The target was the DUF4231 domain-containing protein from Providencia.

Target sequence: MNKEQFNELERDYSNAESNRKWGMYIFIGAILVMIANISWGWSDSPVFVGIIIGGSLVFSAINYEKSKVLKRKLDQICTSRYGKTYKDSLIEIIHDKWI

Starting minibinder sequence: SNIPDVAKELREEAEAVAADPKNASFDARNLGKDGIKFLDDYEAAKKAGDKDKIKDISQDFQEDARLFGVNDGDESARLKNLAEELAIMIAQAL

The predicted pose of the binder on its target:
């Protein structure tokens, strides 16, 4: 495995984590919209908001599982190269010109 | 350079990025806020003499900066570089 392939795994992991977080932000936001609809009568479509709540949770869960698989791959590579996890190897990764 | 000088530069850059919604993405502004929180937690952990806490928070912040940088390349590159440099200096001091 070369450095470009490792950086691609890091990018994929970062994207999965970002998607998981954005899914949770959308979930929280949709719950706040539903509270506002109940309190202020903004919208007549609670079913649509409910679909967004459910969809955002599924999206977050899919990306959480993806991030977990990618984290495991990064940990395996770093254990092979540096004898420690990805998180513990960050300094070595920065200084390593790559093998 | 020494840890107080790099930490000062990091705080200044983090505050500038965190306050700049026009030129910094949401993720870059969050990294700035995480940098400010890290610096506060670092000072508290340093006063407590808790080296394990210092290590944990430094690695968490460095991971955030690393993953931001691999995704957002040139955006807020100074913030990323300062975060990584400070984490190296702290790890060497432990």
């Amino acid at each position: 495995m070369n450095k470009e392939q490792f950086n691609e795994l890091e990018r994929d992991y970062s994207n999965a984590e970002s998607n998981r977080k954005w899914g949770m932000y959308i979930f929280i936001g949709a719950i706040l919209v539903m509270i506002a609809n109940i309190s202020w009568g903004w919208s007549d479509s609670p079913v649509f908001v409910g679909i967004i709540i459910g969809g955002s949770l599924v999206f977050s869960a899919i990306n959480y599982e993806k991030s977990k698989v990618l984290k495991r791959k990064l940990d395996q590579i770093c254990t092979s190269r540096y004898g420690k996890t990805y998180k513990d190897s960050l300094i070595e990764i920065i200084h390593d010109k790559w093998i | 350079s020494n840890i107080p000088d790099v930490a000062k530069e990091l705080r200044e850059e983090a505050e500038a990025v965190a306050a700049d919604p026009k030129n910094a993405s949401f993720d870059a502004r969050n990294l700035g806020k995480d940098g400010i929180k890290f610096l506060d937690d670092y000072e508290a952990a340093k006063k407590a003499g808790d080296k394990d806490k210092i290590k944990d928070i430094s690695q968490d912040f460095q991971e955030d900066a690393r993953l931001f940088g691999v995704n957002d390349g040139d955006e807020s590159a100074r913030l990323k570089n300062l975060a990584e440099e400070l984490a190296i200096m702290i790890a060497q001091a432990l």

All structures and binding effects described here came from computation, and none was measured.

The first mutant, Asn71Lys in binder helix 3, greatly improved predicted binding and became the parent sequence. Asn71 had hydrogen-bonded to target Ser14 and Asn15, whereas lysine packed against both, suggesting that its longer side chain fitted this surface better. Elsewhere, binder Asp56 gained a salt bridge to target Lys87, and binder Arg66 lost its packing against target Leu90.

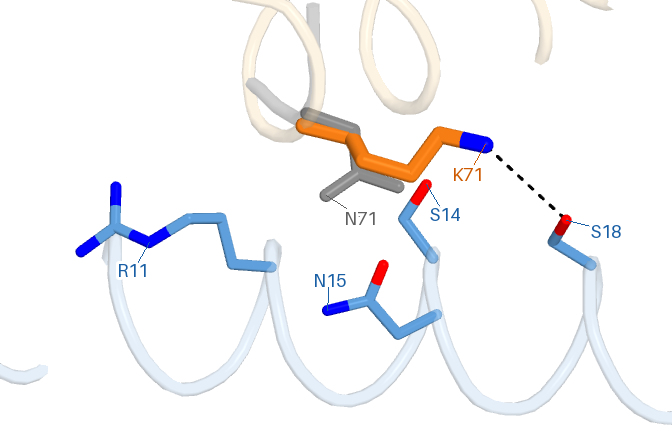
Asn71Lys, with the old side chain in gray, the new one in orange, and target Arg11, Ser14, Asn15 and Ser18 in blue. Here and below, any dashes link polar atoms that lie close in one sampled model; the text goes by what most predictions agree on, which may be fewer bonds.

Ala91Leu, in helix 4, sharply reduced predicted binding. The alanine had only grazed target Ile91, and the mutant could not be placed reliably on the target, leaving no contacts to explain the loss.

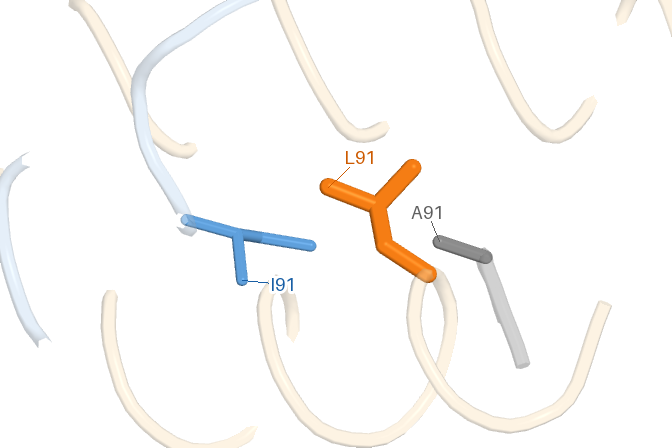
Ala91Leu in the binder, beside target Ile91.

With Phe26Glu/Glu63Lys, predicted binding was also greatly reduced. In the parent, Phe26 in helix 2 lay against target Trp22 and Tyr25, while Glu63 in helix 3 lightly touched target Tyr13, Tyr86, Lys87 and Leu90. No dependable complex emerged for the mutant. Lost aromatic packing or a positive charge near target lysines may have been responsible, but the two were not separated.

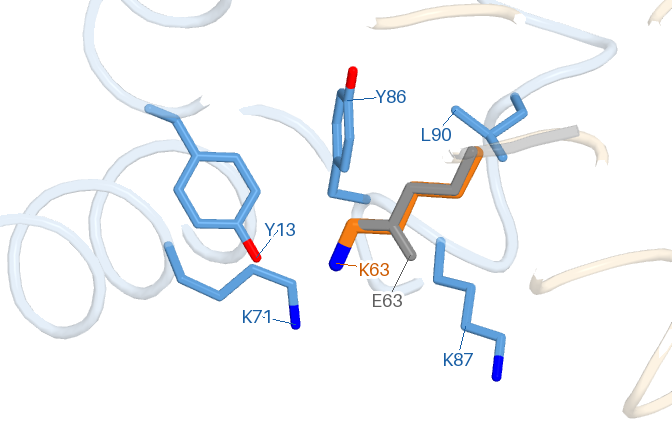
Glu63Lys, overlaid on the parent's pose, with target Tyr13, Lys71, Tyr86, Lys87 and Leu90.

The double mutant Gln62Leu/Ala91Leu improved predicted binding, and both substitutions were carried forward. Gln62 in helix 3 had packed against target Leu90 alone; Leu62 reached Ile94 as well, and binder Leu91 settled against target Ile91. Binder Glu63 and Arg66 also gained packing with target Leu90, as did binder Ile88 with target Ile94. Because Ala91Leu alone had been unfavorable, Leu62 probably made the difference by matching this hydrophobic patch. Whether Leu91 added anything alongside it remained unknown.

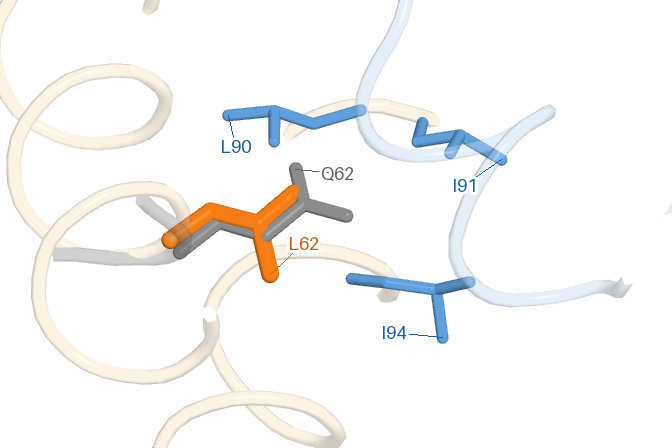
Gln62Leu, with target Leu90, Ile91 and Ile94.

Leu62Met/Leu67Phe, both in helix 3, strongly reduced predicted binding. Met62 kept the leucine's contacts and added target Ile91. Phe67 still lay against target Tyr13, Ser14 and Tyr86, but lacked the backbone hydrogen bond that Leu67 had made to Ser14. Packing against target Asn15 and Tyr25 was lost elsewhere, along with that of binder Arg66 against target Leu90. Either larger side chain might have shifted the binder.

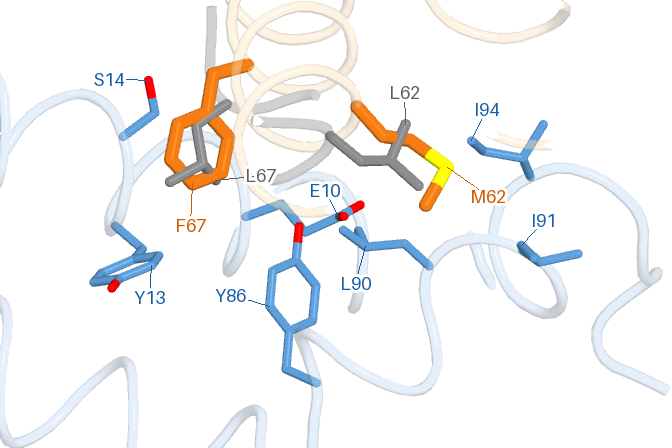
Leu62Met and Leu67Phe, among target Glu10, Tyr13, Ser14, Tyr86, Leu90, Ile91 and Ile94.

Predicted binding of Ser76Ala/Glu84Ile was much reduced. Loop position 76 made no stable target contact with either side chain. In helix 4, Glu84 had rested against target Ile94, which isoleucine hardly reached. Binder Lys55 and Glu63 gained salt bridges to target Asp88 and Lys87, respectively, but Glu63 stopped packing against target Tyr86 and Leu90, and binder Phe26 left target Tyr25. The new polar contacts apparently did not offset the lost packing, and neither substitution could be singled out.

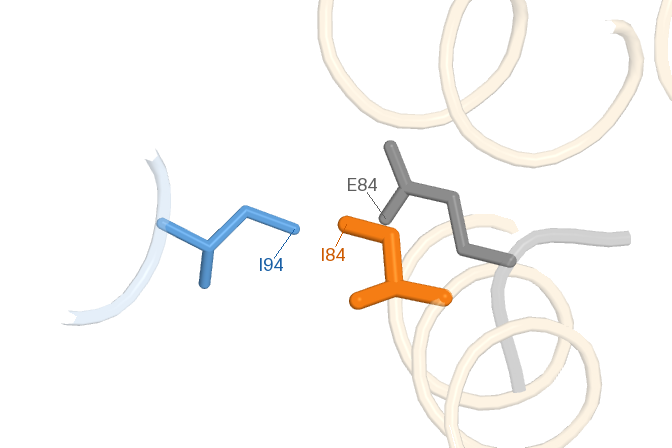
Glu84Ile, next to target Ile94.

Glu63Asn caused a large reduction in predicted binding. Like the glutamate, asparagine packed against target Tyr86 and Leu90, and it added a hydrogen bond to Tyr86. Binder Arg66, however, exchanged target Leu90 for Tyr86 and Ile94, while binder Leu67 lost target Tyr13 and binder Phe26 lost target Tyr25. The length or charge of glutamate may have helped hold this arrangement together.

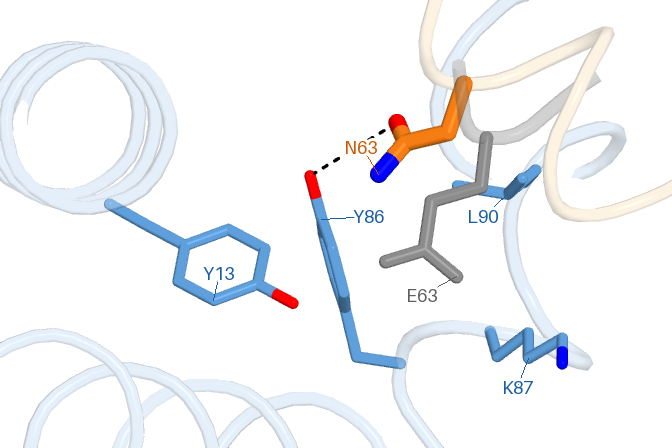
Glu63Asn, with target Tyr13, Tyr86, Lys87 and Leu90.

The Leu67Ile mutant showed improved predicted binding and was adopted as the parent sequence. Isoleucine retained the packing against target Tyr13 and Ser14 and the backbone hydrogen bond to Ser14, but contacted Glu17 in place of Tyr86. Binder Glu63 gained a salt bridge to the target's Lys71, and binder Val70 traded its backbone hydrogen bond to target Arg11 for packing. Branching closer to the backbone, with no added bulk, may have seated helix 3 better.

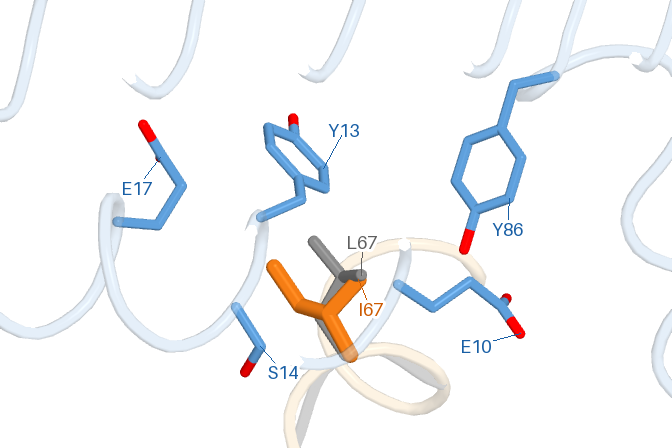
Leu67Ile, surrounded by target Glu10, Tyr13, Ser14, Glu17 and Tyr86.

Phe26Arg reduced predicted binding. The phenylalanine ring had spanned target Lys21, Trp22 and Tyr25, of which arginine kept only Trp22. Binder Ile67 also lost target Glu17, although binder Lys71 gained a hydrogen bond to target Ser18. A flexible, charged side chain seemed a poorer match for this largely aromatic patch.

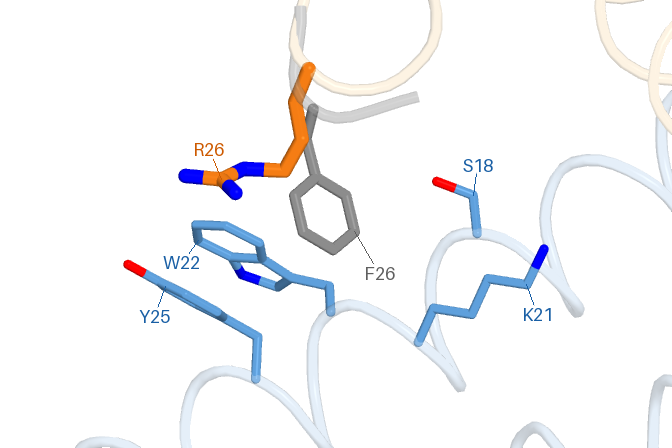
Phe26Arg, facing target Ser18, Lys21, Trp22 and Tyr25.

For Asp60Trp, in helix 3, predicted binding was severely reduced. Asp60 had formed a salt bridge with target Lys87, which a bulky, neutral indole cannot supply. This was a plausible cause, but the mutant's position on the target was too uncertain to confirm it.

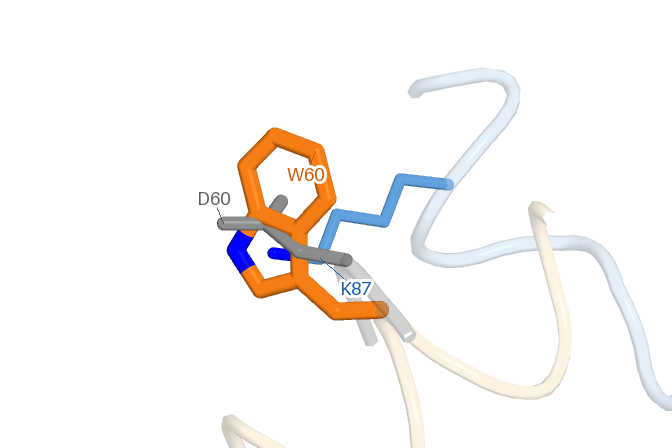
Asp60Trp, alongside target Lys87.

Asp34Glu, in helix 2, greatly reduced predicted binding. Aspartate had only brushed target Lys21, and glutamate made no lasting contact. Packing was lost at a distance, between binder Val70 and target Arg11 and between binder Lys71 and target Asn15. The local contacts did not account for so large an effect from one extra methylene group.

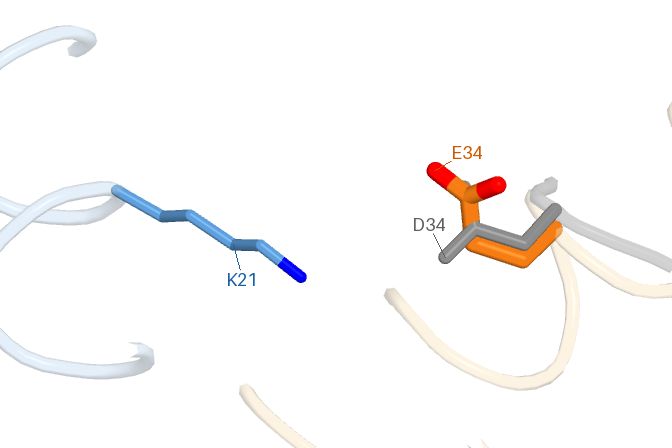
Asp34Glu, shown with target Lys21.

Restoring the starting residue with Lys71Asn reduced predicted binding by a wide margin. The binder's lysine had packed against target Ser14 and Asn15, whereas asparagine now made only marginal contact with target Arg11 and did not recover its original hydrogen bonds. This agreed with the first mutant in suggesting that lysine's reach, and perhaps its charge, mattered here.

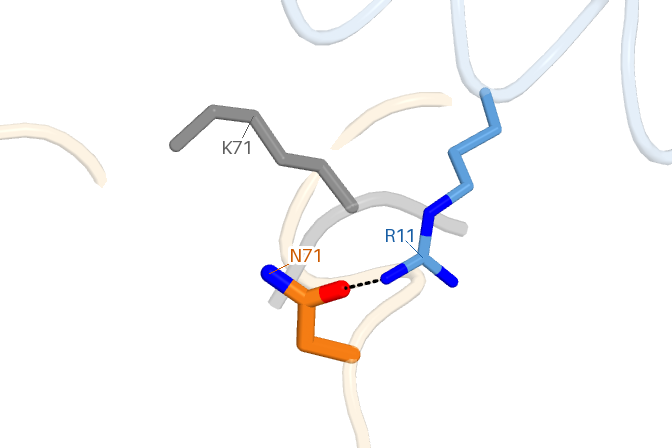
Lys71Asn, with the parent binder overlaid on the mutant's pose and target Arg11 drawn.

Phe26Trp/Asp60Tyr left predicted binding much reduced. Trp26 held target Tyr25 but not Lys21 or Trp22, and Tyr60 replaced the salt bridge to target Lys87 with a glancing contact. Binder Asp27 lost its hydrogen bond to target Ser18, and packing against target Asn15 and Glu17 was also lost. Both sites appeared to fit less well, so the effect could not be assigned to either.

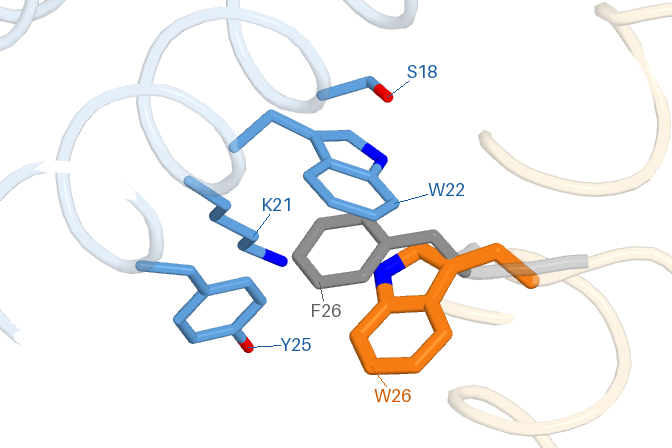
Phe26Trp, near target Ser18, Lys21, Trp22 and Tyr25.

After the Asp56Leu substitution in helix 3, predicted binding was essentially unchanged, and the parent sequence was kept. The salt bridge from Asp56 to target Lys87 disappeared, and leucine found no regular partner. The bridge seemed dispensable, possibly because binder Asp60 paired with the same lysine.

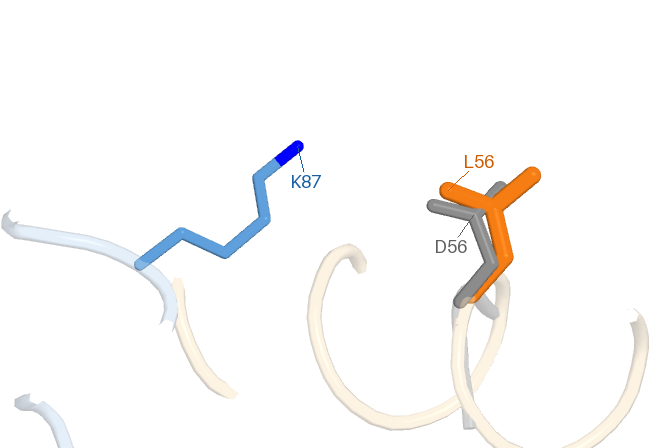
Asp56Leu, together with target Lys87.

Ala16Lys, in helix 1, left predicted binding about the same and was not retained. Neither side chain made sustained contact with the target, which probably explained why the added length and charge were tolerated.

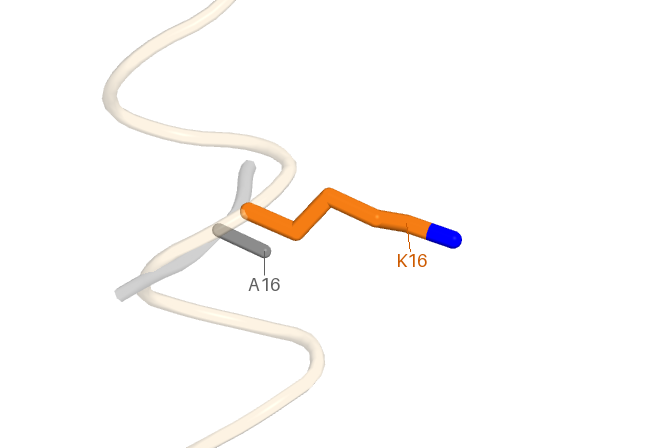
Ala16Lys, with no target residue close enough to be drawn.

In the Glu63Tyr/Glu84Trp mutant, predicted binding was strongly reduced. Tyr63 preserved the glutamate's hydrogen bond to target Tyr13 and extended its packing from target Tyr86 and Leu90 to Tyr13 and Lys87, but could not form the salt bridge to target Lys71. Trp84 lost the contact with target Ile94. Binder Phe26, Asp27 and Asp56 also lost contacts with target Lys21, Ser18 and Lys87, respectively. Lost charge or added bulk at either position could have been the cause.

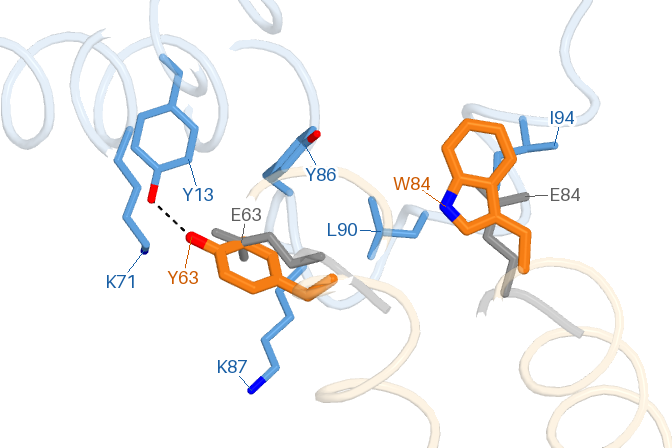
Glu63Tyr and Glu84Trp, with target Tyr13, Lys71, Tyr86, Lys87, Leu90 and Ile94.

The best design in the series was therefore Gln62Leu/Leu67Ile/Asn71Lys/Ala91Leu. Its predicted binding was greatly improved over that of the starting sequence, and its interface was modelled with confidence.

Final sequence: SNIPDVAKELREEAEAVAADPKNASFDARNLGKDGIKFLDDYEAAKKAGDKDKIKDISQDFLEDARIFGVKDGDESARLKNLAEELAIMILQAL

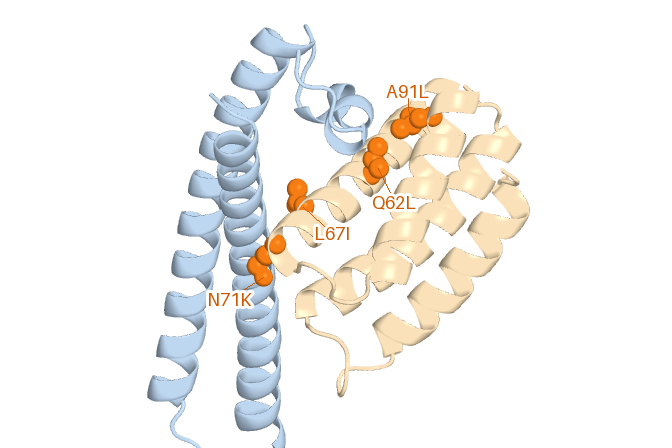
The whole final complex, with the target in pale blue, the binder in pale orange and the side chains that differ from the start as orange spheres.

Overall, the predictions favored a binder that covered the target's helical surface with closely fitted side chains. The hydrophobic patch of target Leu90, Ile91 and Ile94 was met by aliphatic binder residues Leu62, Ile88 and Leu91, with Glu84 also against Ile94; Leu91 was accepted only in the company of Leu62. Around target Tyr13, Ser14 and Asn15, the preferred binder residues were isoleucine at 67, with its backbone hydrogen bond intact, and a long lysine at 71. Phenylalanine was the best residue tried at binder position 26, where it covered target Lys21, Trp22 and Tyr25.

Among polar contacts, the predictions favored acidic residues at binder positions 60 and 63, opposite target Lys87 and Lys71. The best design also paired binder Arg66, Asp27 and Gln59 with target Glu10, Ser18 and Asp88, respectively, although those positions were never varied. Binder positions 16 and 56 tolerated the one substitution tried at each. The predictions argued against charge at binder position 26, asparagine at 63 or 71, and glutamate at 34. Every mutant that introduced a larger aromatic side chain also had greatly reduced predicted binding, although most of these carried a second substitution.